Mutating a minibinder against a bacterial pleckstrin homology domain

An arginine on a strand of the target, ringed by acidic and hydrophobic side chains from the binder, was the most distinctive residue of this site. The target was a bacterial pleckstrin homology domain-containing protein from environmental samples, and the binder was a helical miniprotein of 92 residues. Each effect reported here rests on a computed assessment of a predicted interface, so neither structures nor outcomes were measured.

Target sequence: MPHRVYVEEGSLVVELRGLELLEVLKRKVKVPLADVTSVEAGLTWDDIRSQVLIRLFGLYVPGKVIEGVFMLRGRTRALFAVRDPSKALLIRLRGGPYARIYVEVPDPHAALTELRANIAKVGDR

Starting binder sequence: MKKYYSKLFDALAAAAKNDPKLDKFLDLIEEYLEKNGDGESDFESVMEKFAEEKEDEMEEVYEYIMEEFKDNEDLRALAKNFYAAMEKKKNQ

Here is the predicted structure of the unmutated complex.
């Protein structure tokens, strides 16, 4: 069951699917679109490994899976739901509990294009 | 749910933005996490070891918070709770 990222009523919504960890994590993370500072698509395990300092909660098998909440270098937290980084979106945020969300989606480049268009609309208001 | 050290760390990180002594303490923590963390360890378990190995530094930071952050009630409350928990552990 793939994760979903979409825009709803001025908010970015991340829906996590098919994770055993979802019994203790919220399945839906909703943030104001104005709090999104950037979005990138297509990562490597090195991109992730270089940022991760320690697990707060979840599963981390280097090179295979990272799911849950982690502390990053620079004293911030990130939410991860990634098995294939090449399909991951990196969403950078201001405010809230996460500075970054890393989420795997079926078509990361299509999602990136759509998200950037929505972010640009907020900036033009 | 793990909550002892992660909440304290976040409050310290916010305060450290304008406080070099707290910033240096957090650097000590980050260095320890990098050297002593692995794929099987999590933040709370490694911080328990840090607190045991760096007891003097934990006491120094506690006293510093209580003296220098009198108007930061959230930070002071977290520090008090962790210091009390540390004292109980020592007496076991």
């Amino acid at each position: 069951m793939p994760h979903r990222v979409y825009v709803e009523e001025g908010s970015l919504v991340v829906e996590l699917r098919g994770l055993e960890l979802l019994e203790v994590l919220k399945r839906k993370v909703k943030v104001p679109l104005a709090d999104v500072t950037s979005v990138e698509a297509g990562l490597t395990w090195d991109d992730i490994r270089s940022q991760v300092l320690i697990r707060l909660f979840g599963l981390y098998v280097p090179g295979k899976v990272i799911e849950g909440v982690f502390m990053l270098r620079g004293r911030t937290r990130a939410l991860f739901a990634v098995r294939d980084p090449s399909k991951a979106l990196l969403i950078r945020l201001r405010g809230g509990p996460y500075a970054r969300i890393y989420v795997e989606v079926p078509d990361p480049h299509a999602a990136l294009t759509e998200l950037r268009a929505n972010i640009a609309k907020v900036g033009d208001r | 749910m793990k909550k002892y050290y992660s909440k304290l760390f976040d409050a310290l990180a916010a305060a450290a933005k304008n406080d070099p002594k707290l910033d240096k303490f957090l650097d000590l923590i980050e260095e320890y996490l990098e050297k002593n963390g692995d794929g099987e360890s999590d933040f709370e378990s490694v911080m328990e070891k840090f607190a045991e190995e760096k007891e003097d530094e934990m006491e120094e930071v506690y006293e510093y918070i209580m003296e220098e952050f009198k108007d930061n009630e959230d930070l002071r409350a977290l520090a008090k709770n962790f210091y009390a928990a540390m004292e109980k552990k020592k007496n076991q």

That arginine, Arg75, formed salt bridges with the binder's Asp23, Asp27 and Glu30. Nearby, the loop between binder helices 2 and 3 met the target strand running from Leu53 to Phe57. Each candidate carried one binder mutation and was compared with the baseline, the best design up to that point.

V46I, in helix 3, was predicted to be deleterious. Valine and isoleucine both packed against the target's Ile54, so the extra methyl group found no new partner. The contacts did not explain the decline.

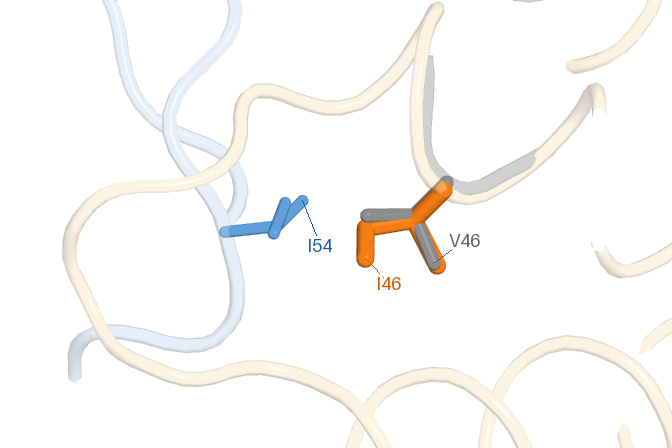
V46I beside target Ile54, with the old side chain gray, the new one orange and target residues blue. These views use one predicted model apiece and draw its polar contacts as dashes; the text counts only contacts that most of the models share.

The loop mutation G39P was predicted to be beneficial. Glycine had only grazed the target's Arg55 and Tyr60, whereas proline rested against Val52 and Tyr60. The binder's Glu40 also came to lie on Tyr60, and its Glu30 traded packing on target Leu53 and Arg75 for a hydrogen bond to the Gly74 backbone. Proline probably helped by adding nonpolar surface and restraining the loop. This candidate became the baseline.

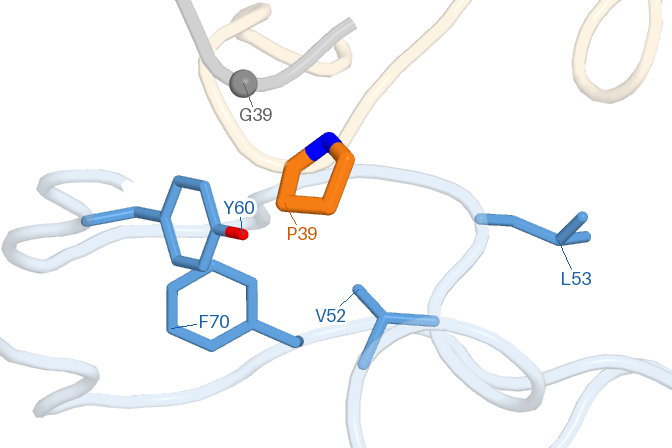
G39P with target Val52, Leu53, Tyr60 and Phe70, the old binder overlaid on the new pose.

In helix 1, S6E was predicted to be beneficial. Serine had hydrogen-bonded to the target's Arg77. Glutamate made a salt bridge with it and packed against both Arg77 and Leu56, suggesting that charge and greater reach suited this spot. The baseline now carried G39P and S6E.

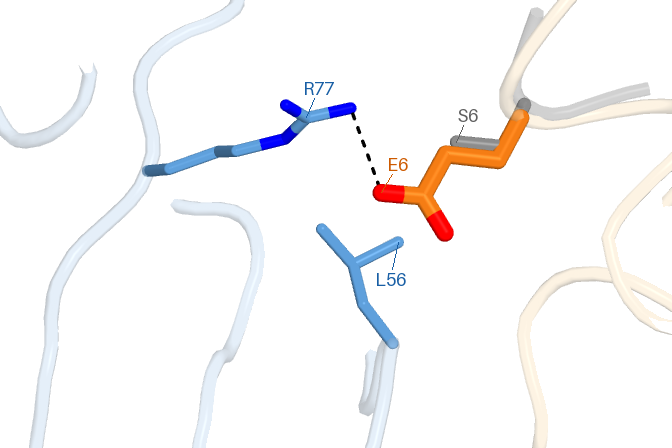
S6E with target Leu56 and Arg77.

For E40Y, in the loop, the predicted effect was deleterious. Tyrosine kept the backbone hydrogen bond to target Arg55 but lost glutamate's packing on Tyr60 and Pro62. The main-chain hydrogen bond between binder Asp38 and target Leu53 also disappeared, suggesting that the loop had shifted.

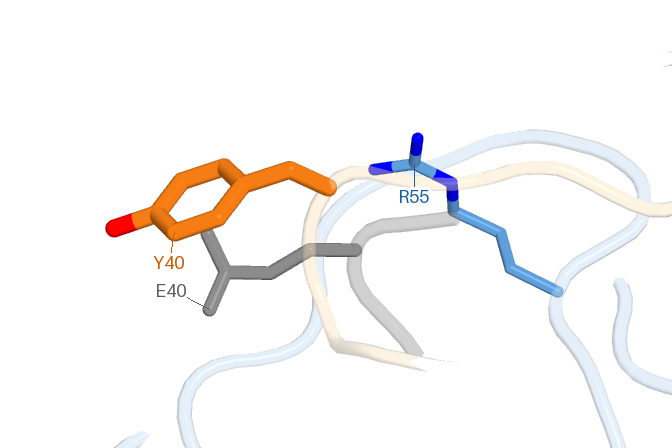
E40Y with target Arg55, the old binder overlaid on the new pose.

F43L, in helix 3, was predicted to be strongly deleterious. Phenylalanine had spanned the target's Ile54, Leu56 and Met71. Leucine kept the first two, along with a main-chain hydrogen bond to Arg55, but no longer reached Met71. The smaller side chain probably covered this hydrophobic patch less well.

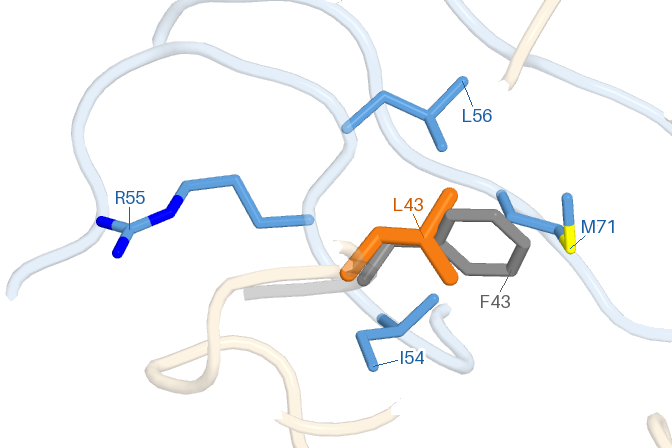
F43L with target Ile54, Arg55, Leu56 and Met71.

The candidate carrying F9D in helix 1 had a strongly deleterious predicted outcome. The ring had lain against the target's Met71 and Arg75, while aspartate merely brushed Met71 and Arg77. The binder's Glu6 also lost its salt bridge to Arg77. Even between arginines, a short acid was apparently a poor substitute for a broad nonpolar surface.

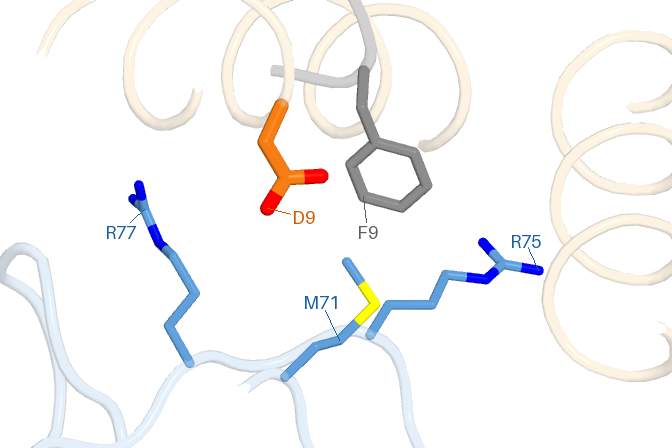
F9D with target Met71, Arg75 and Arg77.

Lengthening a loop side chain with D38E was predicted to be deleterious. Aspartate's main chain had hydrogen-bonded to that of target Leu53, but glutamate made only a faint contact with Ile54. Binder Pro39 gained a main-chain bond to target Arg55, while binder Ser41 and Val46 came away from Ile54. With the charge unchanged, altered loop geometry was the likelier cause.

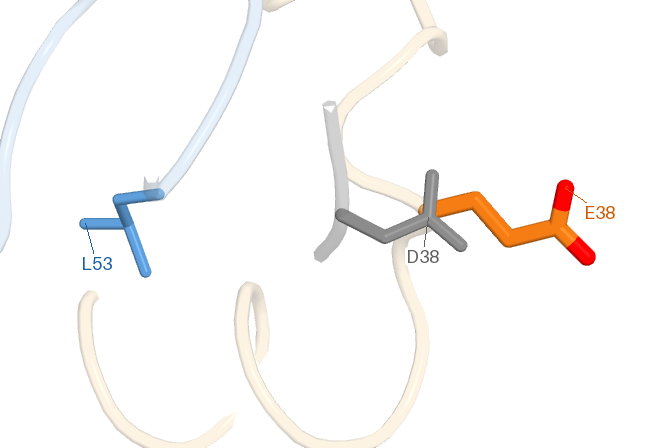
D38E with target Leu53.

Shortening another with E40D was predicted to be deleterious. Aspartate retained the backbone bond to target Arg55 and the contact with Tyr60, but lost Pro62. The bond between binder Asp38 and target Leu53 was again absent. Negative charge alone did not reproduce glutamate's contribution.

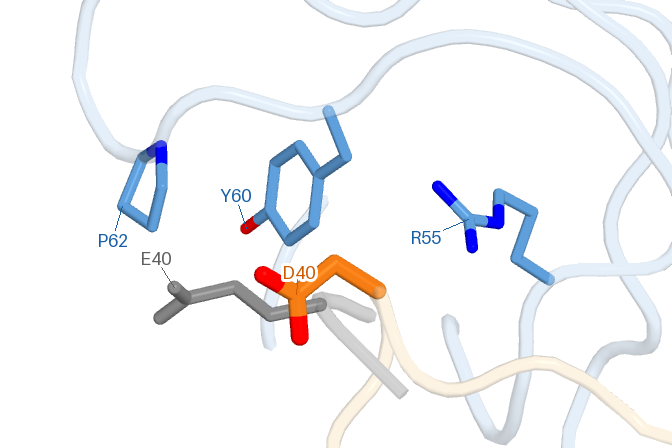
E40D with target Arg55, Tyr60 and Pro62.

At the same position, E40L was predicted to be deleterious. Leucine preserved glutamate's contacts with target Arg55, Tyr60 and Pro62, although binder Lys2 moved near the like charge of target Arg77. All three replacements of Glu40 had broken the bond between binder Asp38 and target Leu53, so glutamate may have mattered through the loop shape it supported.

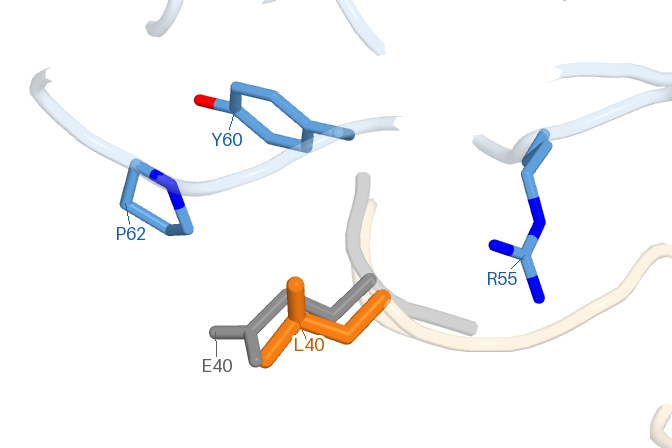
E40L with target Arg55, Tyr60 and Pro62.

Adding a hydroxyl group with F9Y was predicted to be neutral, and the baseline stayed unchanged. Tyrosine still packed on the target's Met71, though no longer on Arg75. Set beside the aspartate result, this suggested that a ring against Met71 was the main requirement here.

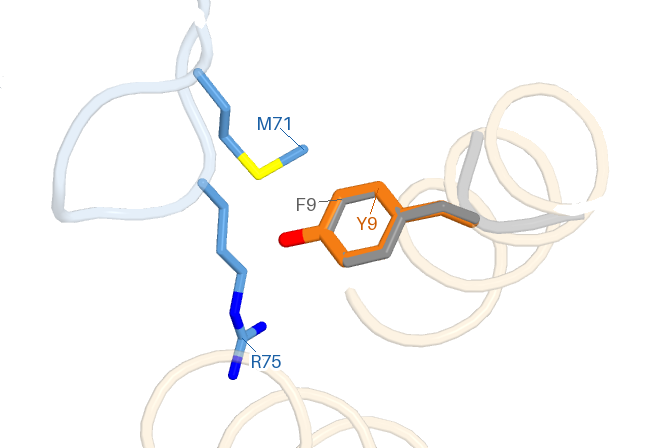
F9Y with target Met71 and Arg75.

The prediction for F43M was strongly deleterious. Methionine touched the target's Ile54, Leu56 and Met71 and kept the main-chain bond to Arg55, just as phenylalanine had. Loss of Met71 therefore could not explain both substitutions at this position. More plausibly, the patch favored a flat, rigid ring that neither leucine nor methionine could imitate.

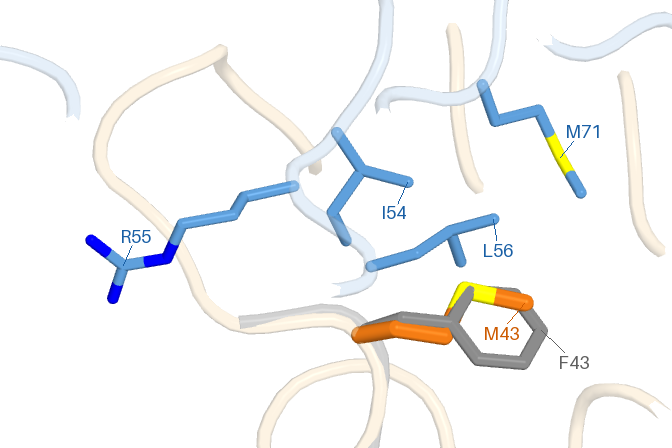
F43M with target Ile54, Arg55, Leu56 and Met71.

D23E, in helix 2, was predicted to be neutral and was not carried forward. Glutamate kept the salt bridge to target Arg75 but lost the backbone hydrogen bond, while binder Glu30 regained its packing on that arginine. Either acid appeared to serve.

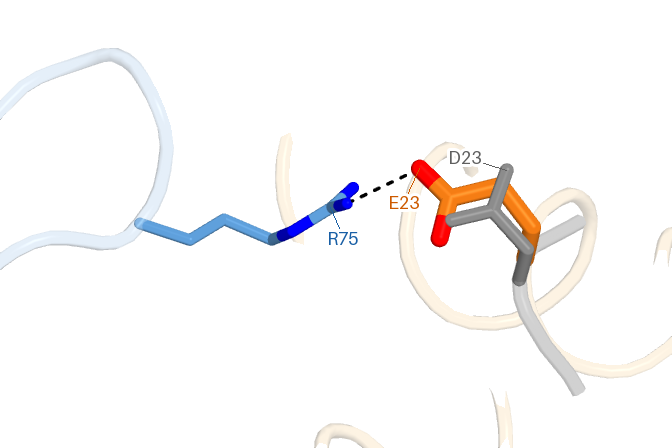
D23E with target Arg75.

Farther along helix 2, E30L was predicted to be strongly deleterious. Glutamate had formed a salt bridge with target Arg75 and a hydrogen bond to the Gly74 backbone. Leucine could make neither and simply lay against Arg75. Packing of binder Phe9 on Arg75 and the bond from binder Asp38 to target Leu53 were lost too. The carboxylate probably anchored the helix in a way that nonpolar contact could not.

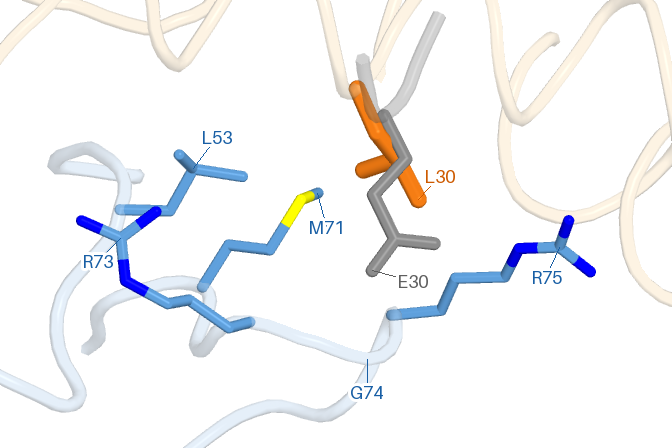
E30L with target Leu53, Met71, Arg73, Gly74 and Arg75.

L26Y, on the same helix, had a strongly deleterious predicted effect. Both side chains packed on target Arg75, but with tyrosine the binder's Phe9 left that arginine, its Glu6 exchanged the salt bridge to target Arg77 for a backbone hydrogen bond, and its Asp38 lost the bond to target Leu53. The bulkier ring may have crowded its neighbors and shifted the binder.

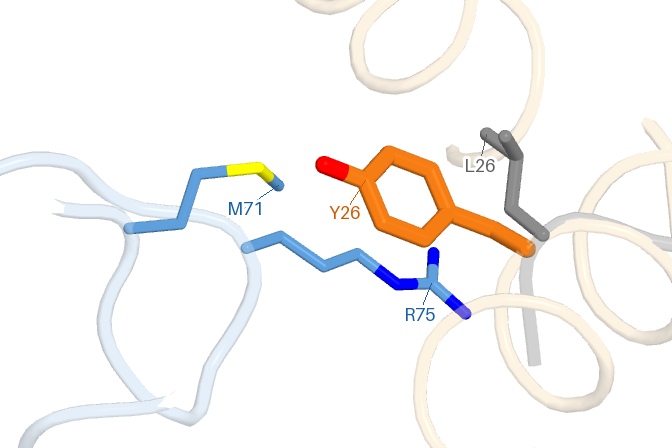
L26Y with target Met71 and Arg75.

Back in the loop, D42T was predicted to be deleterious. In these models, both aspartate and threonine only skimmed the target's Ile54, Arg55 and Leu56. Elsewhere, hydrogen bonds from binder Glu30 to target Gly74 and from binder Asp38 to target Leu53 were lost despite some added packing, pointing to an indirect effect.

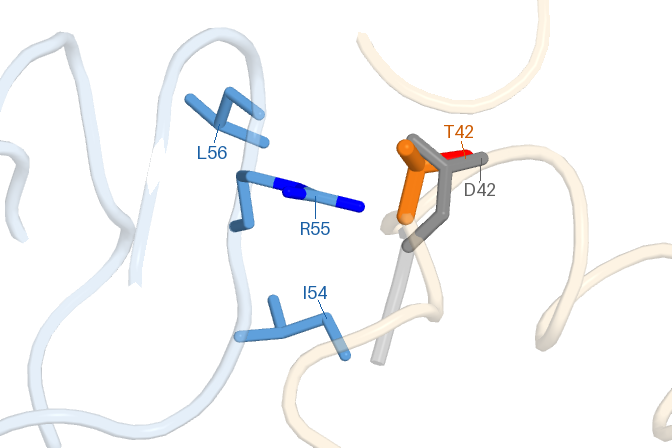
D42T with target Ile54, Arg55 and Leu56.

Removing a loop side chain with D38G was predicted to be beneficial, and this candidate became the baseline. Glycine kept the main-chain bond to target Leu53. The binder's Glu30 and Leu33 gained packing on Leu53, and its Glu34 on target Arg73. Since the longer glutamate had been unfavorable here, glycine's small size and backbone freedom may have let helix 2 settle closer.

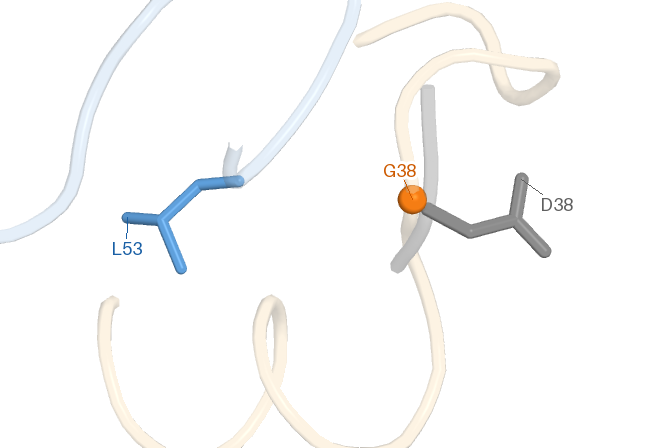
D38G with target Leu53.

The best design overall combined S6E, D38G and G39P. It was predicted to be far better than the start, and its interface was modelled with confidence.

Final binder sequence: MKKYYEKLFDALAAAAKNDPKLDKFLDLIEEYLEKNGGPESDFESVMEKFAEEKEDEMEEVYEYIMEEFKDNEDLRALAKNFYAAMEKKKNQ

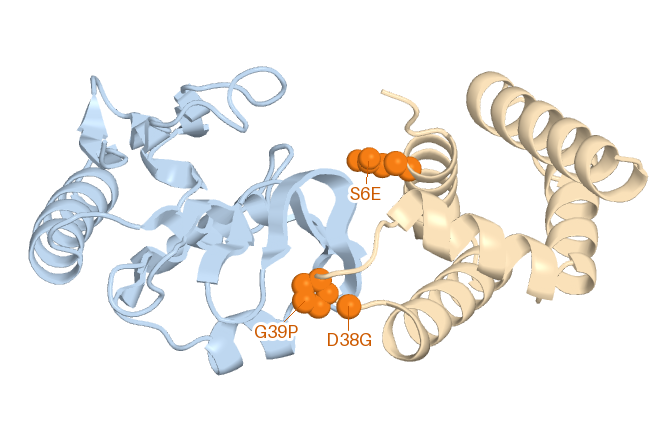
The final complex, with the target pale blue, the binder pale orange and the mutated side chains as orange spheres.

The predictions favored a binder that met the target's arginines with acids and its hydrophobic patch with rings. On the binder, this meant glutamate at 6 for target Arg77, glutamate at 30 for Arg75 and Gly74, and either acid at 23 for Arg75, with leucine at 26 alongside. Phenylalanine at 43 suited the target's Ile54, Leu56 and Met71, while phenylalanine or tyrosine at 9 covered Met71. In the binder loop, glycine at 38, proline at 39, glutamate at 40 and aspartate at 42 were preferred, probably because they helped the main chain pair with target Leu53 and Arg55. The changes to avoid, by these predictions, were losing the ring at 9 or 43, removing the carboxylate at 30, adding bulk at 26, 38 or 46, and disturbing the loop's fit against the target strand.